# Nanobody design against NADH dehydrogenase assembly factor 3

The target was NADH dehydrogenase [ubiquinone] 1 alpha subcomplex assembly factor 3 from Agaricomycetidae, or possibly one domain of it.

Target sequence: MLAGDVPPPVQVSSITPAGIQLADGLILPSACIFLDGKVFLWNVPSNLWDGWGREHLSVFETAVPKPEILVFGTGKRMELPPPSIRGYLKEMGIQLDIMDTRNACSTYNLLAEEGRRVAAALLPYTPRQWRS

Starting nanobody, numbered sequentially along the chain: QVQLQESGGGLVQAGGSLRLSCAASGSIEILDRIDWDRQAPGKQRELVATIYGDGSTEYADSVKGRFTISRDNAKNTVYLQMNSLKPEDTAVYYCNARRFGSRYLKYLYWGQGTQVTVSS

This is the structural model for those sequences.
Amino acid sequence: MLAGDVPPPVQVSSITPAGIQLADGLILPSACIFLDGKVFLWNVPSNLWDGWGREHLSVFETAVPKPEILVFGTGKRMELPPPSIRGYLKEMGIQLDIMDTRNACSTYNLLAEEGRRVAAALLPYTPRQWRS
Amino acid sequence: QVQLQESGGGLVQAGGSLRLSCAASGSIEILDRIDWDRQAPGKQRELVATIYGDGSTEYADSVKGRFTISRDNAKNTVYLQMNSLKPEDTAVYYCNARRFGSRYLKYLYWGQGTQVTVSS
């Protein structure tokens, strides 16, 4: 991240049946990534870890600066990623913290508020297609 | 990059009209979807109208025939023309947009909203 160009943290307020709700009321209906003050809709396979590969995580490879920590919310329950996914993130030098999405939102908000270089990857409780 | 700013809200009597504007700080031609949403007190946020990159539009049933979404690429602005307003249309109206990033990511942009109040 360039000096003097730090956007305000984006904060999550709750998880609802409609999706992940931001503090300003916007609802993210599908999987999302919070990175460098930006929010992305994230196209991942609906079955967690099944069919996932490096290509789904490539945004973290190209980030400048790379986050120190990636908080990964896996939905209603914490679900450990397979060794290949964990290994890929370790190769990028990113600390991976896995938890359910509710705890991930709280952890992300806390770390971002403290000024840490934290990113979040958040899955909703109900898988949804990201188009329309 | 792109910042969105809503304007044009206000107080209007039932049966009246308002035009909301969503001004973008950059080209709106790179946006593949622009939505107007609204949220009334105590209700869930709901989609009102969408304009896609190809110019096609969609509307919620509750506003169809009364509201029109449009855009002016030269002014980098998206509009919501609201006619025949009803008290039920009272809400904060939000503009939000999606931009293609890759096959795995779309950027999201959104504004802070503009209040529309329709009195009887």

The complexes were modelled, and every binding outcome is a prediction drawn from them rather than a measurement.

Trial 1. The predicted effect of mutating the binder's tyrosine 104 to glycine and tyrosine 107 to glutamate, judged against the starting sequence, was neutral. Both lay in CDR3. Gly104 gave up the ring's packing against target Glu55 and His56 but kept the backbone hydrogen bond to target Asn43. Glu107 still lay against target Lys38 and Phe40, where a favorable charge may have offset the loss. The starting design remained the parent sequence.

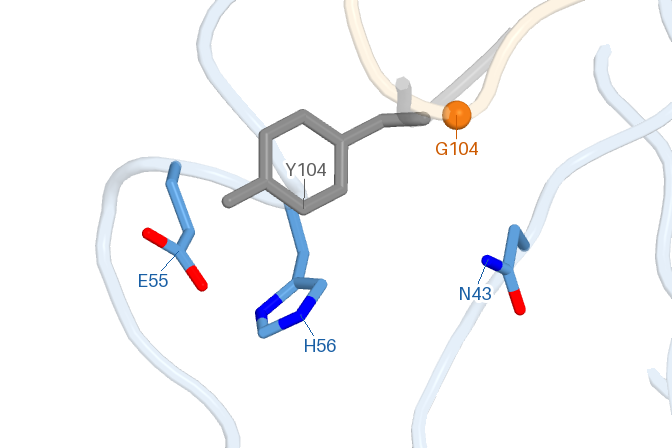
Tyrosine 104 to glycine, with the old side chain in gray, the new residue in orange and target Asn43, Glu55 and His56 in blue. Here and below, any dashes link polar atoms that lie close in one sampled model; the text counts only contacts that most of the models share.

Trial 2. Arginine 33 to histidine, tyrosine 104 to phenylalanine and leucine 108 to serine yielded a much looser predicted binder, which could not be placed reliably. Arg33 in CDR1 had only grazed the target, and phenylalanine preserved the ring at 104. Suspicion therefore fell on CDR3 position 108, where a small polar serine replaced a leucine that had covered hydrophobic target Val39 and Leu41. The mutations were dropped.

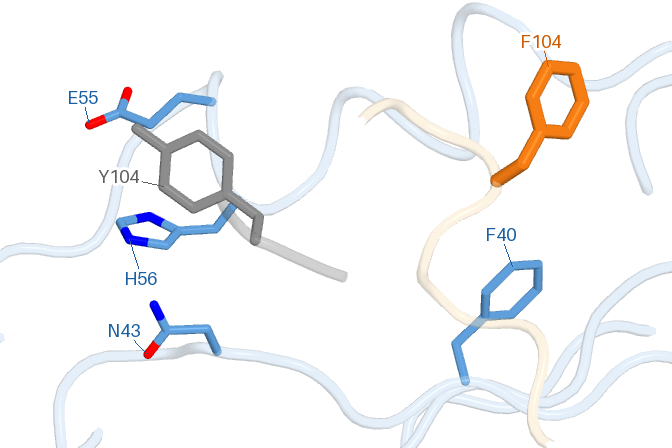
Tyrosine 104 to phenylalanine, overlaid on the parent's pose, with target Phe40, Asn43, Glu55 and His56.

Trial 3. Glycine 101 to leucine, lysine 106 to glutamate and tyrosine 107 to histidine, all in CDR3, were predicted to improve binding. Gly101 had made no lasting contact, whereas Leu101 rested on target Phe40. Glu106 kept the backbone bond to target Leu41 and the contact with Trp130, and His107 took over the packing on target Lys38 and Phe40. Extra hydrophobic cover for Phe40 was a plausible cause, though no mutation was tested alone. All three entered the parent sequence.

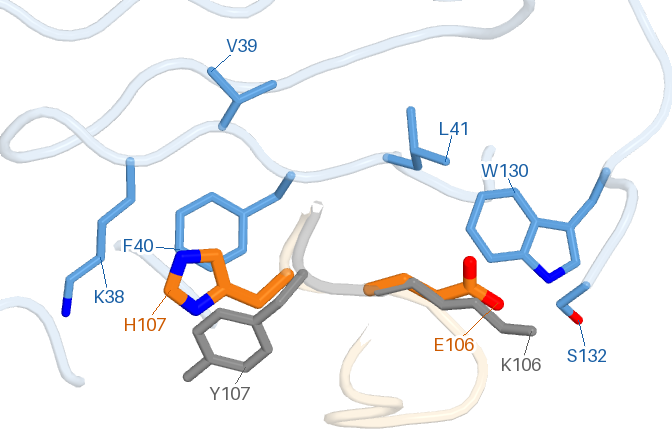
Lysine 106 to glutamate and tyrosine 107 to histidine, with target Lys38, Phe40, Leu41 and Trp130.

Trial 4. When arginine 33 to lysine, tyrosine 104 to leucine and leucine 108 to glutamate were applied, contact with the target was predicted to weaken sharply. No dependable binding mode emerged. Lysine conserved the charge at a marginal position, and Leu104 removed the ring beside target Glu55 and His56. The likelier problem was Glu108, since a charge would be costly to bury against target Val39. The parent sequence was kept.

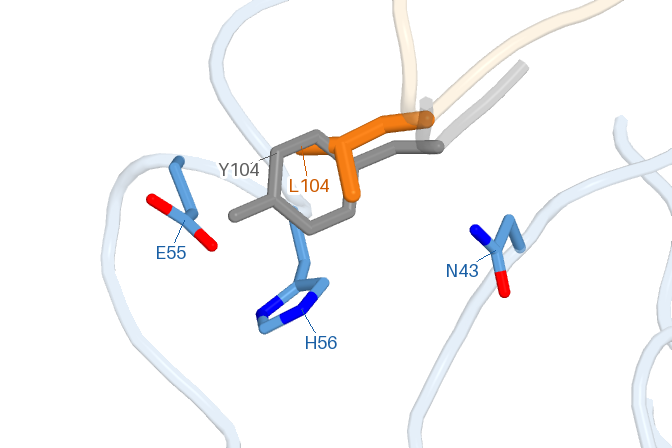
Tyrosine 104 to leucine, with target Asn43, Glu55 and His56.

Trial 5. The binder was altered by mutating arginine 98 to aspartate and leucine 108 to phenylalanine, and its modelled grip loosened greatly. In CDR3, Arg98 had lain against target Leu41, which the short aspartate scarcely reached. Phe108 contacted target Leu26, Leu28 and Leu41 but lost the backbone bond to Val39. The binder shifted, and His107 left target Lys38. The ring may have been too bulky to let the backbones pair, and neither mutation was kept.

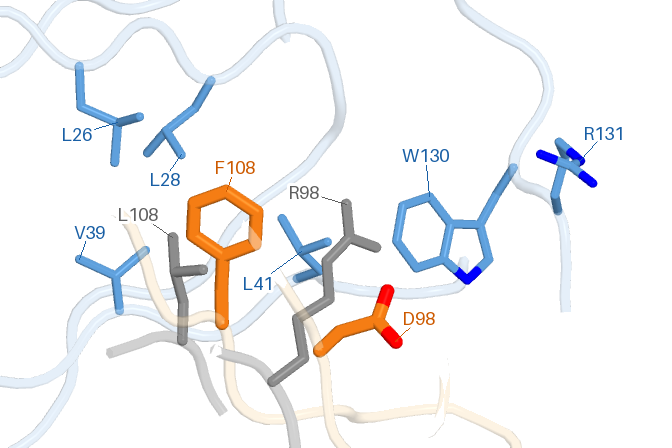
Leucine 108 to phenylalanine and arginine 98 to aspartate, with target Leu26, Leu28, Val39 and Leu41.

Trial 6. After tyrosine 104 to histidine, leucine 105 to isoleucine and glutamate 106 to glycine, the predicted affinity was far lower. His104 added a hydrogen bond to target Asn43 but lost His56. In CDR3, Ile105 kept the leucine's contacts with target Phe40 and Val59 but not Trp42. Gly106 held its backbone bond to target Leu41, yet further along His107 left target Lys38 and Leu108 came away from target Val39. A flexible glycine may have let the paired strand fray. The variant was set aside.

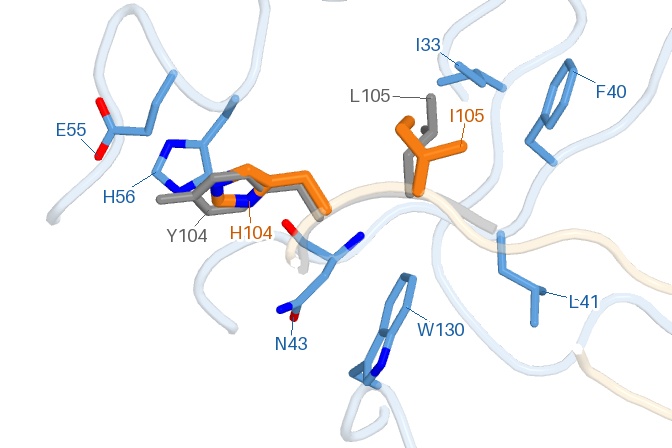
Tyrosine 104 to histidine and leucine 105 to isoleucine, with target Phe40, Asn43, Glu55 and His56.

Trial 7. Against the parent sequence, the computed effect of tyrosine 104 to methionine and glutamate 106 to glycine was a large reduction in binding. Met104 touched target His56 but no longer Glu55. The binder again let go of target Lys38 and Val39, and a new salt bridge from Arg103 to target Glu55 did not compensate. Seeing the same losses twice implicated the shared Gly106, although position 104 had changed both times. Neither mutation was adopted.

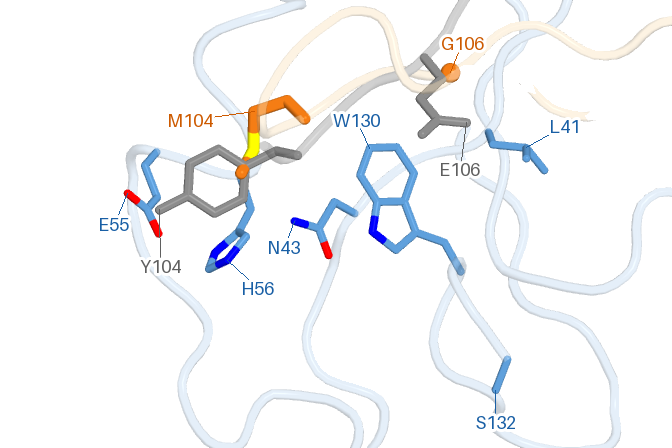
Tyrosine 104 to methionine and glutamate 106 to glycine, with target Leu41, Glu55, His56 and Trp130.

Trial 8. Arginine 103 to proline and histidine 107 to proline, both in CDR3, gave a binder predicted to be much weaker. Pro103 retained the backbone hydrogen bond to target Asn43. Pro107 touched target Phe40 but not Lys38, and Leu101 lost Phe40. Proline's constrained backbone probably fitted poorly at 107, between two residues paired with the target strand. The parent sequence stood.

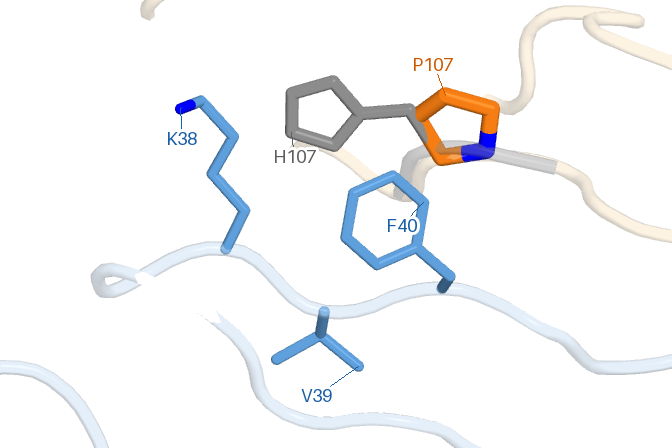
Histidine 107 to proline, with target Lys38, Val39 and Phe40.

Trial 9. Tyrosine 52 to arginine and leucine 105 to isoleucine were expected to strengthen binding. Position 52 in CDR2 had no persistent target contact with either side chain, and Ile105 sat against target Phe40, Trp42 and Val59 just as leucine had. The contacts thus did not explain the gain, though β-branched isoleucine generally suits an extended strand. Both mutations joined the parent sequence.

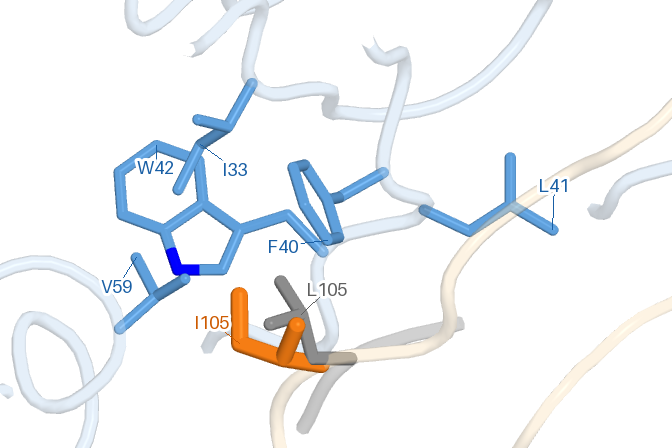
Leucine 105 to isoleucine, with target Phe40, Trp42 and Val59.

Trial 10. With arginine 98 to glutamate, serine 102 to threonine and leucine 108 to tyrosine, binding was expected to weaken severely. The model found no convincing placement. Ser102 in CDR3 had not engaged the target, but Arg98 had leaned on target Leu41, and Leu108 had fitted among target Val39, Leu41 and Trp130. As in trial 5, an acid at 98 accompanied a ring at 108, so their effects could not be separated. Nothing was carried forward.

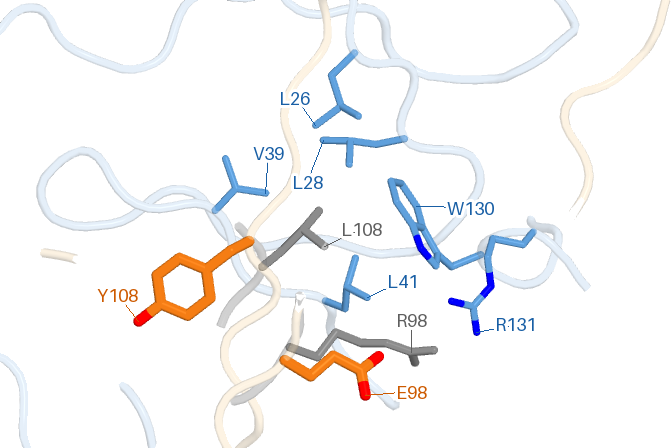
Leucine 108 to tyrosine and arginine 98 to glutamate, overlaid on the parent's pose, with target Val39, Leu41 and Trp130.

Trial 11. The binder received glutamate 58 to asparagine and isoleucine 105 to leucine, and its predicted grip stayed about as it was. Position 58 in CDR2 remained clear of the target. Leu105 covered target Phe40 and Val59 while losing Trp42. This hydrophobic patch appeared to accept either isomer, which cautioned against crediting isoleucine alone for trial 9. The parent sequence was unchanged.

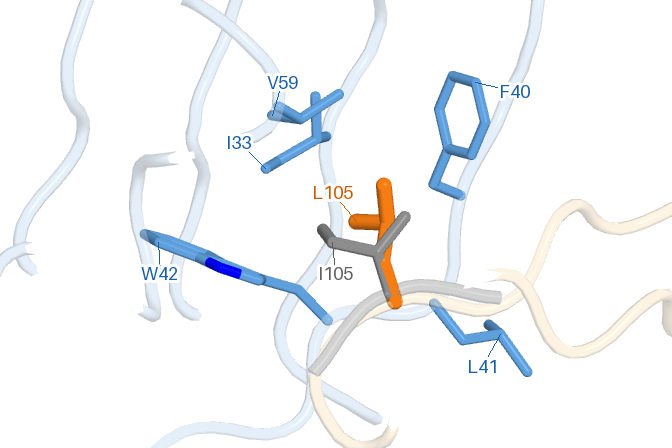
Isoleucine 105 to leucine, with target Phe40, Trp42 and Val59.

Trial 12. After asparagine 96 to serine, arginine 103 to lysine and leucine 108 to asparagine, the computed affinity was much lower. The complex could not be modelled with confidence. Asn96, at the base of CDR3, had only brushed target Trp130, and Arg103 had bonded through its backbone, which lysine could also do. Asn108 seemed the likeliest cause, being close to leucine in size but too polar for target Val39 and Leu41. The mutations were discarded.

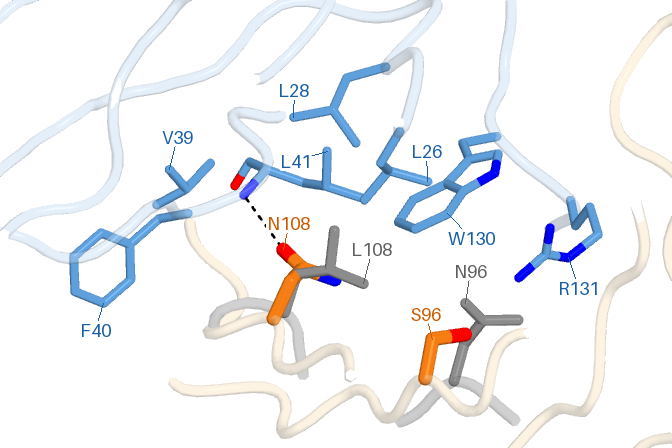
Leucine 108 to asparagine and asparagine 96 to serine, with target Val39, Leu41 and Trp130.

Trial 13. The modelled effect of arginine 98 to tyrosine, glutamate 106 to lysine and histidine 107 to valine was a reduction in binding. Tyr98 stayed on target Leu41, Lys106 added packing on target Leu41 and Trp130, and both formed hydrogen bonds to target Arg131. However, Val107 fell short of target Lys38, and Ile105 lost target Trp42. New bonds near the target's C-terminus apparently did not make up for these losses, and the parent sequence was retained.

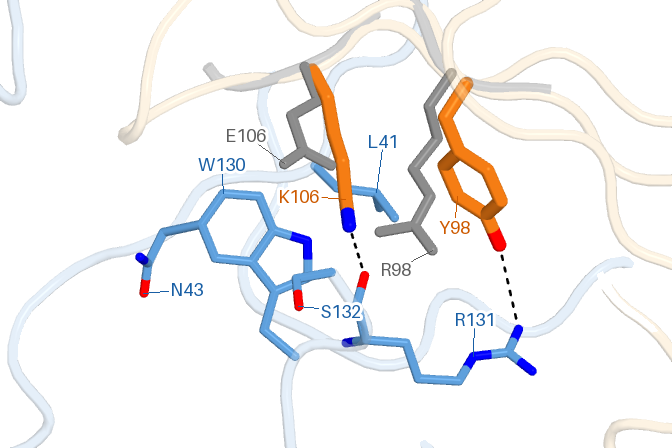
Glutamate 106 to lysine and arginine 98 to tyrosine, with target Leu41, Trp130 and Arg131.

Trial 14. Tyrosine 104 to arginine, histidine 107 to glutamine and leucine 108 to methionine produced a looser predicted binder. Arg104 reproduced the tyrosine's contacts. Met108 kept the backbone bond to target Val39 and spread onto Leu26, Leu28 and Phe40, though it left Trp130. Gln107 touched target Phe40 but missed Lys38. The decline was milder than with the other replacements at 108, perhaps because methionine is both hydrophobic and flexible. The variant was not kept.

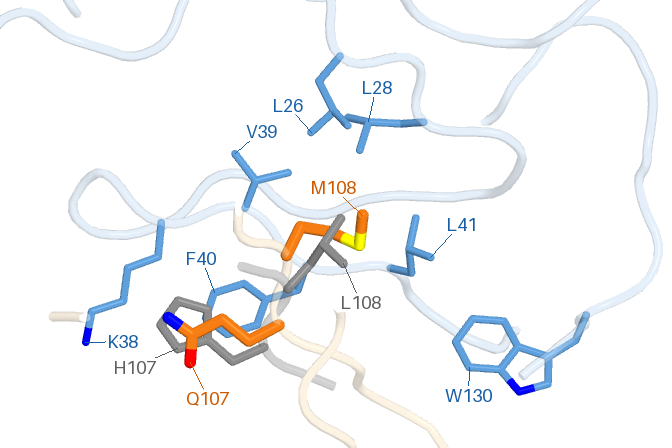
Leucine 108 to methionine and histidine 107 to glutamine, with target Leu26, Leu28, Lys38, Val39 and Phe40.

Trial 15. Leucine 101 to glycine and leucine 108 to phenylalanine were predicted to impair binding greatly. Gly101 gave up target Phe40. Phe108 kept its backbone bond to target Val39 this time, but its ring moved toward Leu26, Leu28 and Pro29. The binder shifted, with His107 leaving target Lys38 and framework Trp110 losing its packing on target Asp24. This second shift with Phe108 suggested that the ring displaced the binder. Both mutations were dropped.

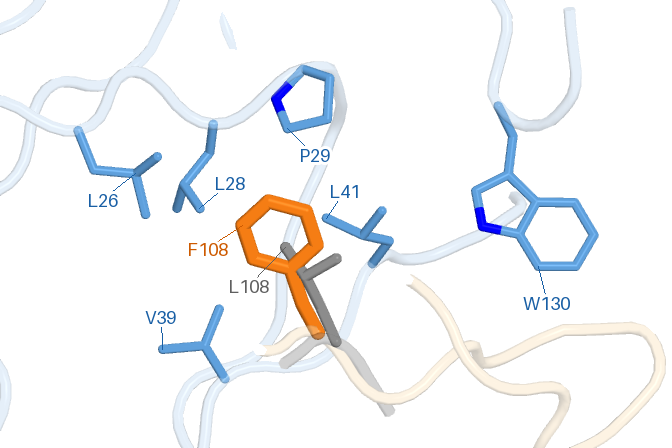
Leucine 108 to phenylalanine, with target Leu26, Leu28, Pro29 and Val39.

Trial 16. When leucine 31 to phenylalanine and arginine 103 to proline were applied, binding was predicted to persist essentially unchanged. Position 31 in CDR1 stayed off the interface, and Pro103 maintained the backbone bond to target Asn43. The arginine side chain thus seemed dispensable, which pointed to Pro107 as the main problem in trial 8. The parent sequence stayed in place.

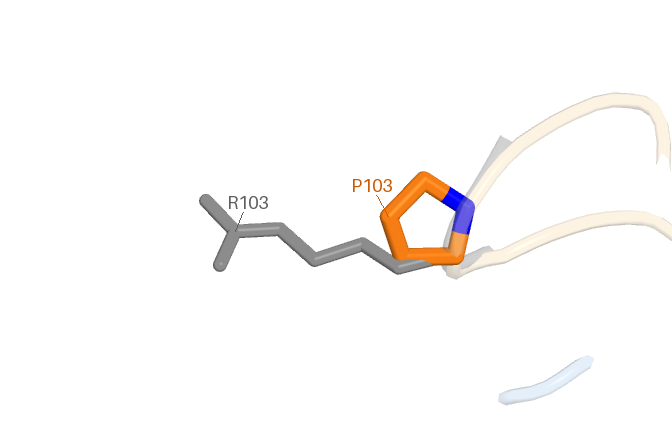
Arginine 103 to proline, with no target residue near enough to be drawn.

Trial 17. Mutating aspartate 35 to methionine and histidine 107 to valine loosened the binder's modelled grip. Met35 in CDR1 only skimmed target Arg131, where aspartate had made no stable contact. As in trial 13, Val107 kept target Phe40 and lost Lys38, while binder Gln112 gained a hydrogen bond to target Asp24. Valine was probably too short to span both Phe40 and Lys38. Neither mutation was adopted.

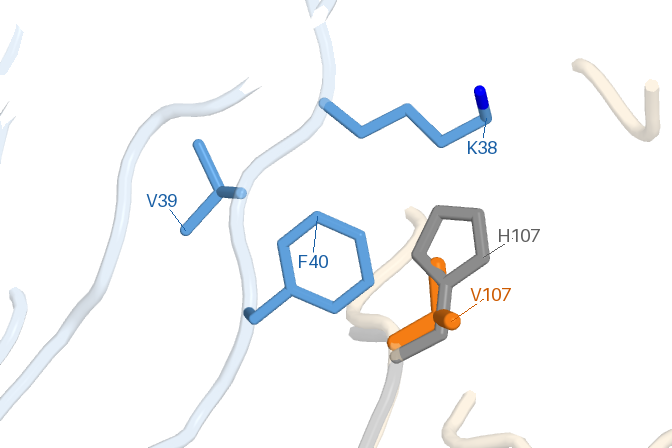
Histidine 107 to valine, with target Lys38, Val39 and Phe40.

The best design came from trial 9 and differed from the start by Arg52, Leu101, Ile105, Glu106 and His107. It had a confidently modelled interface and was predicted to bind far better than the starting nanobody.

Final sequence: QVQLQESGGGLVQAGGSLRLSCAASGSIEILDRIDWDRQAPGKQRELVATIRGDGSTEYADSVKGRFTISRDNAKNTVYLQMNSLKPEDTAVYYCNARRFLSRYIEHLYWGQGTQVTVSS

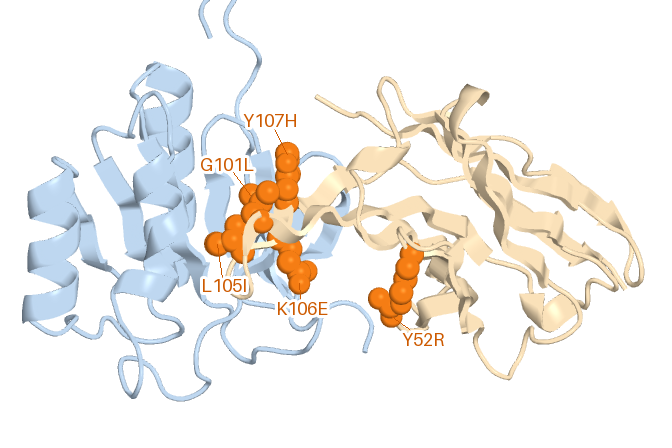
The final complex, with the target in pale blue, the binder in pale orange and the side chains that differ from the start as orange spheres.

The predictions favored an extended CDR3 paired with the target's strand, with backbone bonds from binder positions 103 and 104 to target Asn43, from 106 to Leu41 and from 108 to Val39. Hydrophobic side chains surrounded this pairing. Leu101 and either isoleucine or leucine at 105 covered target Phe40, with 105 also reaching Val59. Arg98 lay on target Leu41, and framework Trp110 packed on target Leu22, Leu26 and Val39 while hydrogen-bonding to Asp24.

Leucine was favored at 108, since every variant that replaced it fared worse, though always alongside other mutations. Position 107 appeared to need a side chain touching both target Lys38 and Phe40, as histidine, tyrosine and glutamate did, and every variant that lost Lys38 had weaker predicted binding. Tyr104 lay against target Glu55 and His56, although glycine was tolerated there together with Glu107, and position 103 accepted proline. The models argued against polar or aromatic residues at 108, glycine at 106, proline or valine at 107 and, less certainly, acids at 98. Extra contacts around target Arg131 did not rescue designs that had loosened along the strand.